Mutating a nanobody against an Arc family DNA-binding protein

The starting design is a 113-residue nanobody, modelled against a largely helical surface of an Arc family DNA-binding protein from Gluconobacter.

Target sequence: MADEDRYTRITLRIPKELTALLKAAADDSSHSMNAEIVQRLEQSFHNDAFIEVNDDMAEVNLTLAMDMFEWKKEILDSVENDPAATEIEKAIASHEFDKAQRHMRSLFSAVRLSAPLKAELAKRKIR

Starting nanobody: QVQLVESGGGLVQPGRSLRLSCAASGYRVSLFENAWYRQAPGKQRELVASIYGIGRTNYADSVKGRFTISRDNGKNTVYLQMNSLKPEDTAVYYCNVADGLYWGQGTQVTVSS

Folding the sequences together gives this model.
Amino acid sequence: MADEDRYTRITLRIPKELTALLKAAADDSSHSMNAEIVQRLEQSFHNDAFIEVNDDMAEVNLTLAMDMFEWKKEILDSVENDPAATEIEKAIASHEFDKAQRHMRSLFSAVRLSAPLKAELAKRKIR
Amino acid sequence: QVQLVESGGGLVQPGRSLRLSCAASGYRVSLFENAWYRQAPGKQRELVASIYGIGRTNYADSVKGRFTISRDNGKNTVYLQMNSLKPEDTAVYYCNVADGLYWGQGTQVTVSS
Repeated sequence: MADEDRYTRITLRIPKELTALLKAAADDSSHSMNAEIVQRLEQSFHNDAFIEVNDDMAEVNLTLAMDMFEWKKEILDSVENDPAATEIEKAIASHEFDKAQRHMRSLFSAVRLSAPLKAELAKRKIR
Repeated sequence: QVQLVESGGGLVQPGRSLRLSCAASGYRVSLFENAWYRQAPGKQRELVASIYGIGRTNYADSVKGRFTISRDNGKNTVYLQMNSLKPEDTAVYYCNVADGLYWGQGTQVTVSS
């Protein structure tokens, strides 16, 4: 009874090759052309929201890991050059540095880097 | 040799407070990440709080707003202030440095009415 009221009519100009792909996909899914297009548009917005949330969390986690890595590196360098540092302190510093480095590197492989973050990494010379 | 000696545990009623201390020797607490872990019977040891750098802190969600980690670099001691204690906080609490490399012997905290 109210289903027709939830639709807006618009006119689009779509490249012929894309229209052929849409028709083939609609036939394969047993959808009308309209249903196939609507589903793909809904998926696109859903995917954008999902990607944006995951990218934000990954960049936050990477930034925190970079800060931790830099602090552990400063401590390792300080302890290695400190005549008052014990061999135990040098071992602890090396252990913490290695763990922080591995953690940061594992997060690099999971992150799709934004241009600002790539520029920041280049400035810090983090490899 | 690294030594971590915990103290301040005990039996307390729900809603009360305790302060745990970890006296460290063999390393300077200011240089490294120090943490408190806890282990309840039949459960895995879990991170409670950590402190590093110029005083940055991290907390488990279950204790945020109730527990505070701190340190006194002059006494080479790490603290855990535990407020608004709940029966679920009952555990052996361990002091740690270097992400599990060195541990104290633990101190029992029991929260029971």

Residues are numbered sequentially along each chain, not by an antibody scheme. In the nanobody's CDR1, Tyr27 and Phe32 rest on target Ile92, Arg28 forms salt bridges with target Asp82 and Glu89, and Glu33 pairs with target Lys72. Tyr52 of CDR2 lies against target Met68 and Trp71, while CDR3 runs along target Ile92, His95, Glu96 and Lys99.

All structures are computed, and each effect comes from comparing predicted interfaces rather than from measurement. Each design is built from, and judged against, the best sequence so far, called the parent sequence. Mutations are always in the nanobody.

1. Ala98→Leu + Asp99→Glu alters CDR3, where the backbones of the old residues hydrogen-bond to target His95 and Lys99, respectively. The pair is predicted to weaken binding greatly. No reliable pose emerges, perhaps because a loop lying this close to the helix cannot accommodate longer side chains.

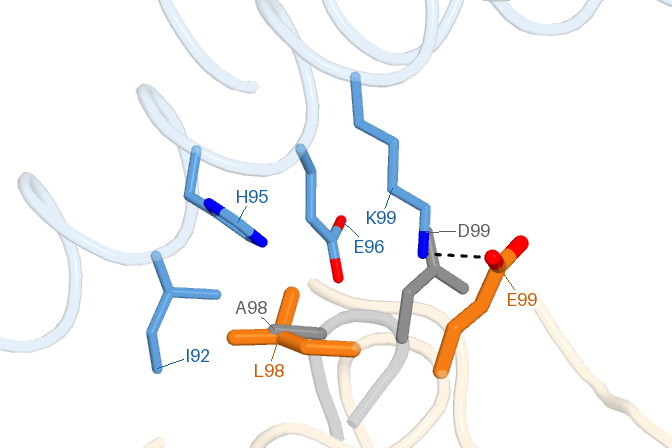
Ala98→Leu + Asp99→Glu near target His95, Glu96 and Lys99, with old side chains gray, new ones orange and target residues blue. These views use one predicted model apiece and draw its polar contacts as dashes; some don't hold up in repeat predictions, and the text doesn't count them.

2. Arg28→Asn + Leu31→His replaces the partner of target Asp82 and Glu89, along with a leucine that grazes target Ile75 and Val79. Predicted binding diminishes sharply, and the nanobody's placement becomes uncertain. Losing a positive charge beside an acidic patch is a plausible cause, although the histidine may contribute.

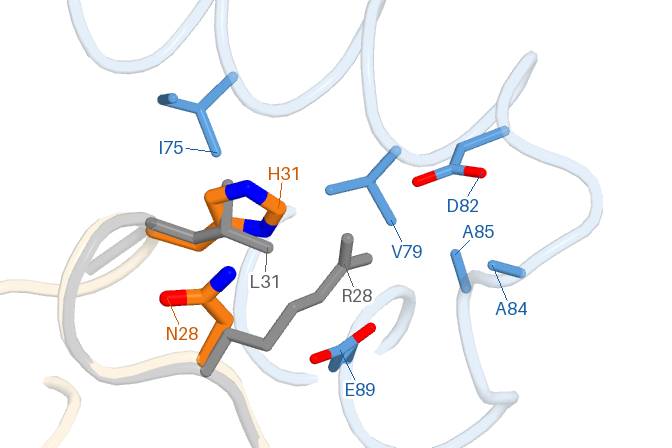
Arg28→Asn + Leu31→His, overlaid on the parent's pose, with target Ile75, Val79, Asp82 and Glu89.

3. In Ser30→Gln + Phe32→Pro, the serine has no lasting contact, whereas the phenylalanine touches target Ile75, Glu89, Ile92, Ala93 and Glu96. This design is predicted to strengthen binding and becomes the parent sequence. Pro32 keeps only target Ile92, but nanobody Leu31 now settles against target Val79 and Glu89. A reshaped loop may compensate for the missing ring, though neither mutation can be credited alone.

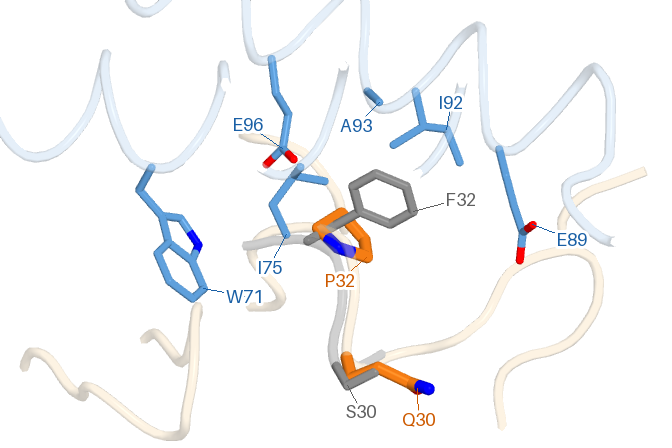
Ser30→Gln + Phe32→Pro with target Ile75, Glu89, Ile92 and Glu96.

4. Tyr27→Leu + Leu101→Val changes residues that both lean on target Ile92, with Leu101 also reaching target His95. Binding is predicted to weaken severely, and no dependable arrangement is found. The smaller side chains probably cover the isoleucine less well.

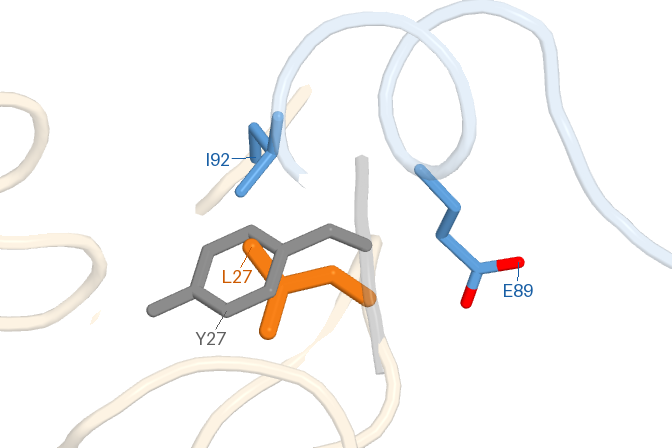
Tyr27→Leu beside target Glu89 and Ile92.

5. Tyr27→Val + Leu31→Tyr takes the ring off target Ile92 and adds one where leucine meets target Val79 and Glu89. The result is a large predicted weakening. With the pose unresolved, either lost packing at position 27 or crowding at position 31 could be responsible.

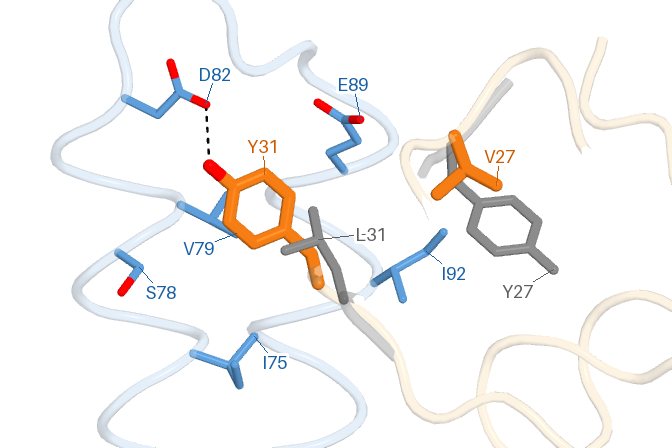
Tyr27→Val + Leu31→Tyr with target Ile75, Val79, Glu89 and Ile92.

6. Arg28→Phe + Leu31→Val exchanges the arginine bridging target Asp82 and Glu89 and shortens the leucine on target Val79. These mutations are predicted to diminish binding greatly. New contacts cannot be assigned with confidence, but an uncharged ring is presumably a poor partner for the carboxylates.

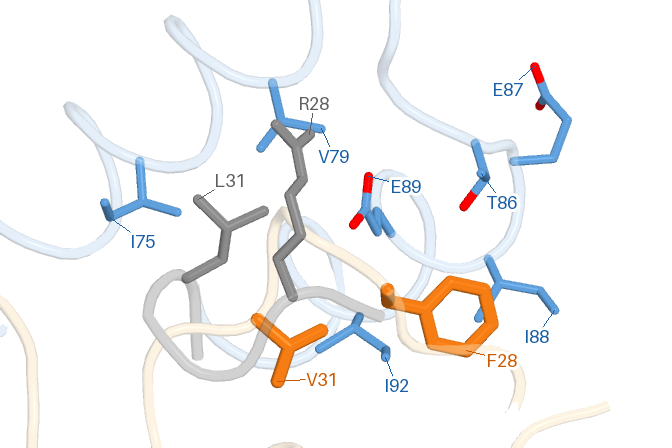
Arg28→Phe + Leu31→Val, superimposed on the parent's pose, near target Val79, Ile88 and Glu89.

7. Glu33→Tyr + Gly53→Val replaces a glutamate, whose backbone bonds to the like-charged target Glu96, and a glycine that skims target Trp71. Predicted binding weakens steeply, leaving no trustworthy pose. Any relief of charge repulsion seems to be outweighed, possibly by the added bulk.

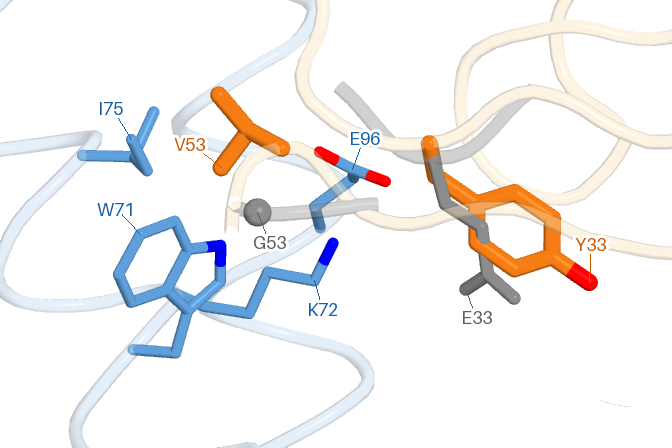
Glu33→Tyr + Gly53→Val, placed on the parent's pose, with target Trp71, Lys72 and Glu96.

8. Pro32→Phe + Glu33→Asp restores the ring where proline touches target Ile92 and shortens the acid beside target Glu96. The combination is predicted to boost binding and is carried forward. Phe32 regains its broad contact, and Asp33 forms a salt bridge with target Lys72 that the parent lacks. Nanobody Leu31 moves from target Val79 and Glu89 to Ile75, while nanobody Val2 and Ile54 pick up target Ile88 and Trp71, respectively. The shorter acid may let ring packing and charge pairing coexist more comfortably.

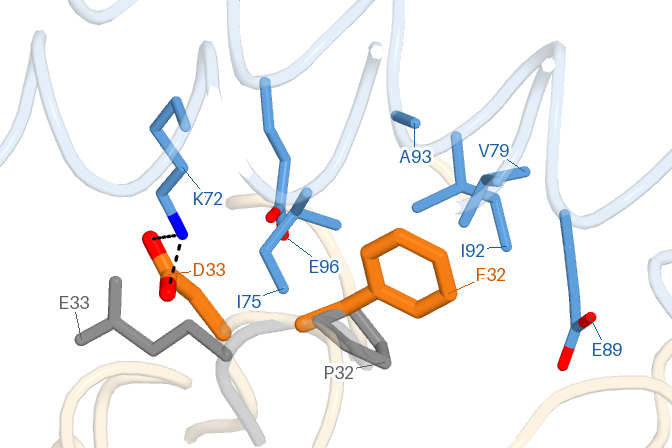
Pro32→Phe + Glu33→Asp among target Lys72, Ile75, Ile92 and Glu96.

9. Leu31→Val + Ala98→Phe trims the leucine on target Ile75 and enlarges the alanine lying against target His95 and Glu96. Binding is predicted to diminish drastically, and the complex has no well-defined arrangement. As in design 1, space at position 98 may be limiting, though the valine could also cost packing.

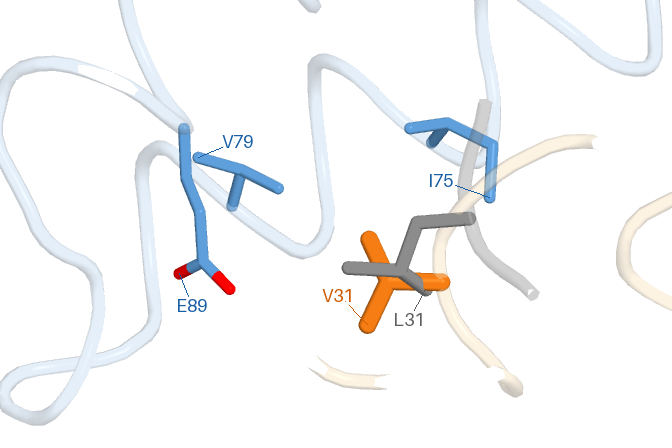
Leu31→Val near target Ile75, Val79 and Glu89.

10. Arg56→Val + Val97→Tyr alters an arginine that brushes target Leu64 and Met68 and a valine resting on target Ile92. This design is predicted to weaken binding greatly. Val56 makes no stable contact, and although Tyr97 still meets the isoleucine, nanobody Ala98 and Leu101 lose their packing against target Glu96 and Ile92, respectively. The large ring may displace its CDR3 neighbors.

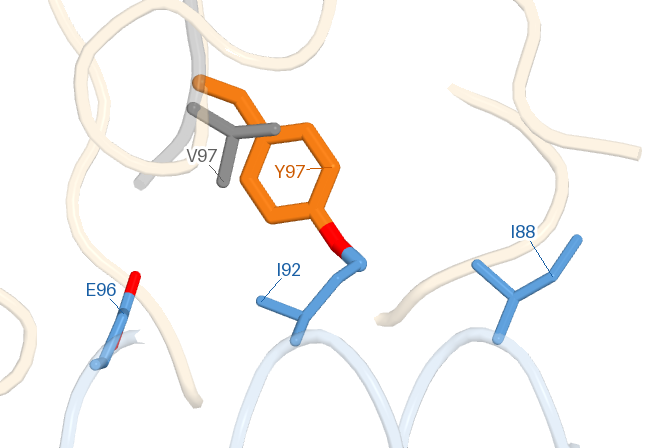
Val97→Tyr with target Ile88, Ile92 and Glu96.

11. Asn34→His + Gly53→Ser changes an asparagine with no consistent partner and a glycine at the edge of target Trp71 and Lys72. Predicted binding strengthens, making this the parent sequence. Ser53 hydrogen-bonds to both target residues, His34 finds no steady partner, and nanobody Phe32 gives up target Ile75. The small hydroxyl side chain is the likelier source of the gain, but an indirect effect of His34 remains possible.

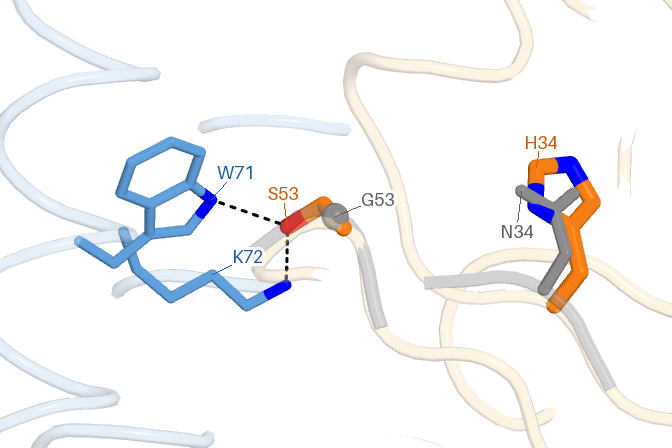
Asn34→His + Gly53→Ser with target Trp71 and Lys72.

12. Arg28→Asn + Ser53→Gly removes the charge facing target Asp82 and Glu89 and the hydroxyl at target Trp71 and Lys72. Together they are predicted to diminish binding. Asn28 retains only the backbone bond to target Glu89, and Gly53 makes just glancing contact, so the missing salt bridges and hydrogen bonds probably share responsibility.

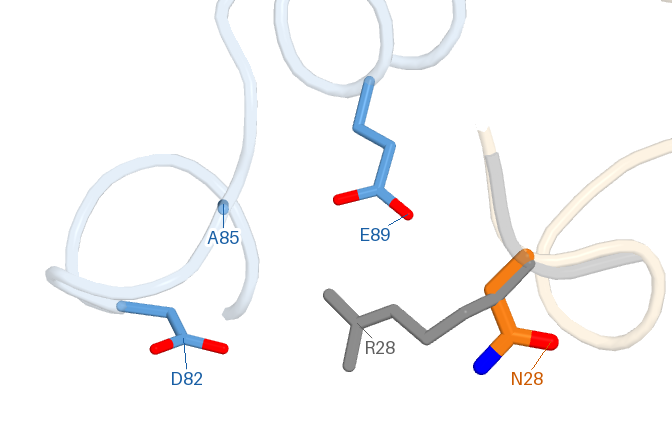
Arg28→Asn beside target Asp82, Ala85 and Glu89.

13. Phe32→Tyr + Arg56→Asp adds a hydroxyl to the ring on target Glu89, Ile92, Ala93 and Glu96, and reverses a charge near target Leu64 and Met68. Binding is predicted to weaken. Tyr32 preserves the packing and adds a hydrogen bond to the backbone of target Glu89, while Asp56 has no lasting partner. These contacts do not readily explain the loss.

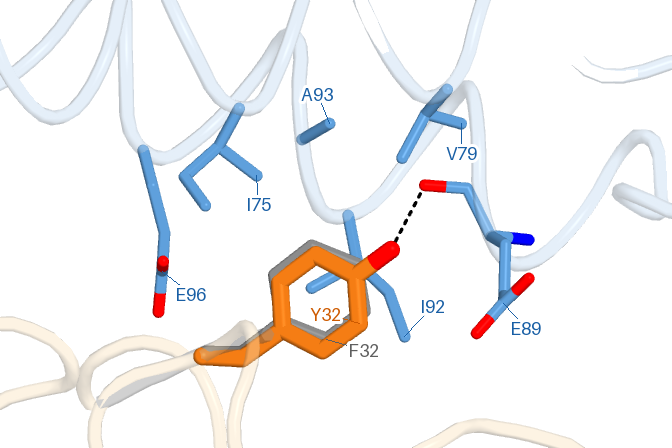
Phe32→Tyr among target Glu89, Ile92, Ala93 and Glu96.

14. Asp33→Tyr + Ser53→Tyr replaces small polar residues that both engage target Lys72, the serine also bonding to target Trp71. Predicted binding diminishes sharply, with no credible pose. As design 7 also suggests, this region may have little room for bulky groups.

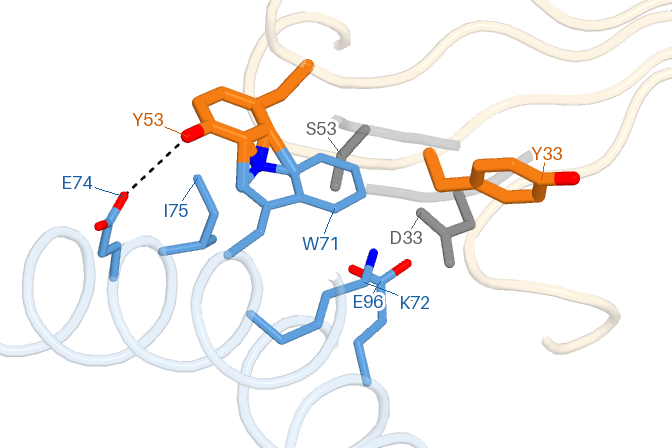
Asp33→Tyr + Ser53→Tyr near target Trp71, Lys72 and Glu96.

15. Asp99→Arg + Tyr102→Trp changes an aspartate that now forms a salt bridge with target Lys99 and a tyrosine lying on target Ile92. The pair is predicted to weaken binding severely. Both new side chains touch the same partners, but the salt bridge is gone. Placing a positive charge beside lysine is the more evident liability, though the tryptophan is not tested separately.

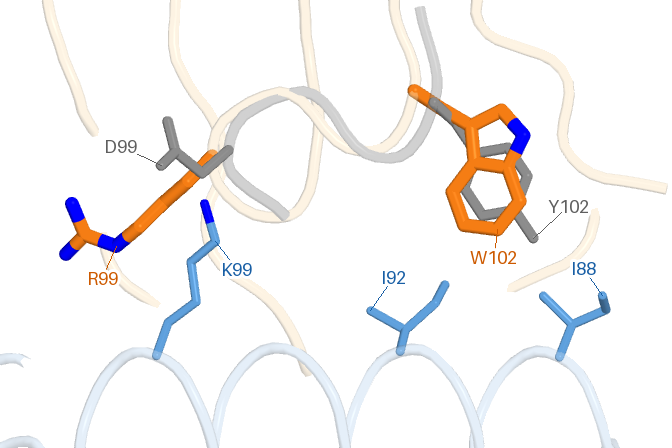
Asp99→Arg + Tyr102→Trp with target Ile88, Ile92 and Lys99.

16. Asp33→Tyr + Leu101→Ser substitutes the acid paired with target Lys72 and the leucine covering target Ile92 and His95. This is predicted to diminish binding greatly, and the nanobody cannot be placed reliably. Giving up a charge pair and a hydrophobic contact together is the probable cause.

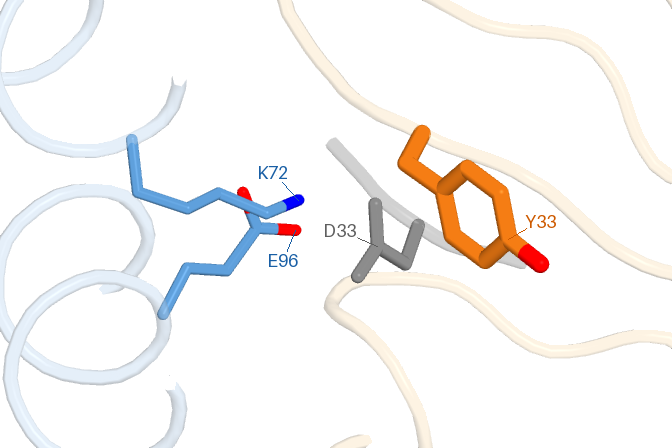
Asp33→Tyr beside target Lys72 and Glu96.

17. Asp33→Ser + Arg56→Pro again changes the partner of target Lys72, along with the arginine bordering target Leu64 and Met68. A large predicted weakening follows. Ser33 hydrogen-bonds to the lysine in place of the salt bridge, and Pro56 makes no steady contact. Nanobody Ser53 loses its hydrogen bonds, and nanobody Leu31 slips from target Ile75 to Val79 and Glu89. The lost charge, a proline-distorted CDR2, or both may be responsible.

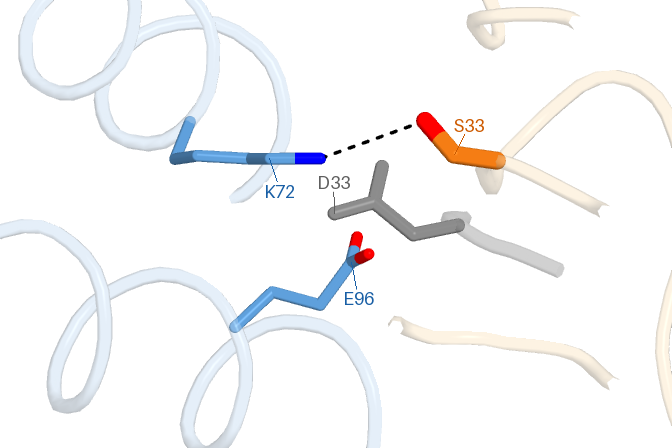
Asp33→Ser with target Lys72 and Glu96.

18. Gly26→Glu + Arg28→Gly alters a glycine lightly touching target Thr86, Ile88 and Glu89, and the arginine paired with target Asp82 and Glu89. Binding is predicted to diminish steeply. Glu26 gains a backbone hydrogen bond with target Thr86 and rests on target Ile88, but Gly28 keeps only its backbone bond, and nanobody Leu31 leaves target Ile75. The new contacts apparently cannot replace the salt bridges, especially with another acid near an acidic patch.

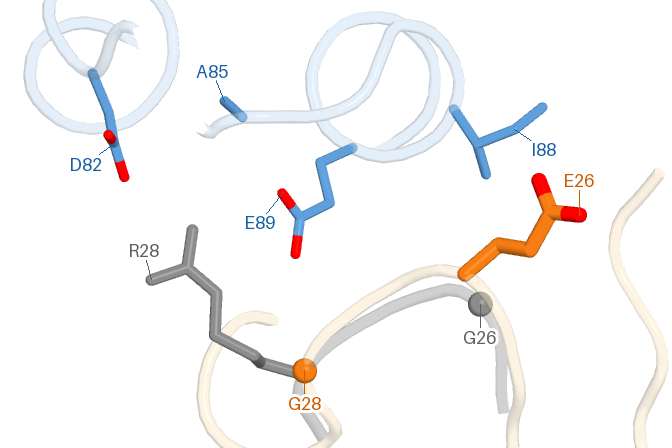
Gly26→Glu + Arg28→Gly near target Asp82, Ile88 and Glu89.

19. Phe32→Ile + Ser53→Ile replaces the ring spanning target Glu89 to Glu96 and the serine bonded to target Trp71 and Lys72. These mutations are predicted to weaken binding greatly, and the pose is uncertain. Isoleucine lacks serine's hydroxyl and may crowd position 53, while at position 32 it may fit the helix less well than a flat ring.

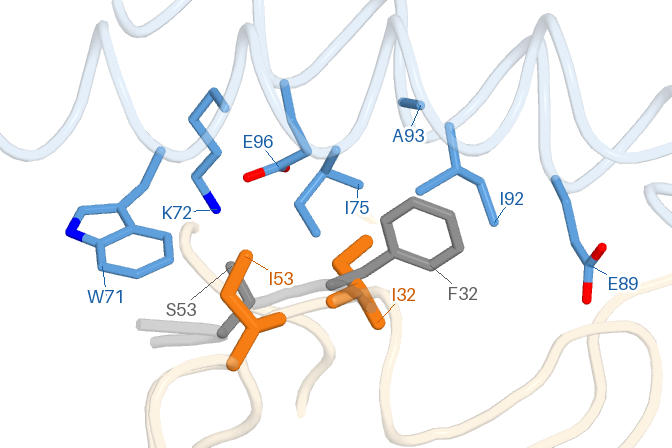
Phe32→Ile + Ser53→Ile with target Trp71, Lys72, Ile92 and Glu96.

The best sequence overall is design 11, which differs from the start by Ser30→Gln + Glu33→Asp + Asn34→His + Gly53→Ser. Its interface is modelled with confidence, and it is predicted to bind far more strongly than the starting design.

Final nanobody: QVQLVESGGGLVQPGRSLRLSCAASGYRVQLFDHAWYRQAPGKQRELVASIYSIGRTNYADSVKGRFTISRDNGKNTVYLQMNSLKPEDTAVYYCNVADGLYWGQGTQVTVSS

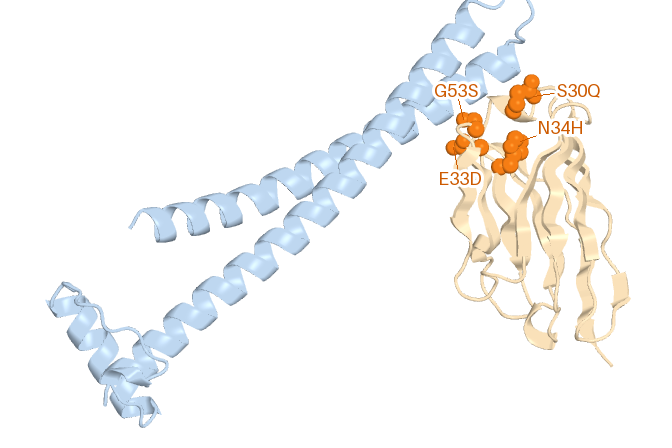
The whole final complex, with the target pale blue, the nanobody pale orange and side chains that differ from the start as orange spheres.

The predictions favor a binder that covers the hydrophobic surface around target Ile92, using aromatic Tyr27, Phe32 and Tyr102 together with Leu101. Proline at position 32 is also tolerated in one background. Further packing comes from nanobody Val2 on target Ile88, nanobody Leu31 on target Ile75, and nanobody Tyr52 and Ile54 around target Met68 and Trp71.

Around this packing, they favor complementary charges: Arg28 facing target Asp82 and Glu89, Asp33 facing target Lys72, and Asp99 facing target Lys99. Small residues suit the close approaches, with Ser53 bonding to target Trp71 and Lys72, and the Ala98 backbone to target His95.

The predictions disfavor removing or reversing those charges, adding bulk at nanobody positions 33, 53, 97 or 98, and shrinking Tyr27 or Leu101. Every design that replaces nanobody Leu31 or Arg56 also fares worse. Because the mutations come in pairs, these preferences for individual positions remain inferences.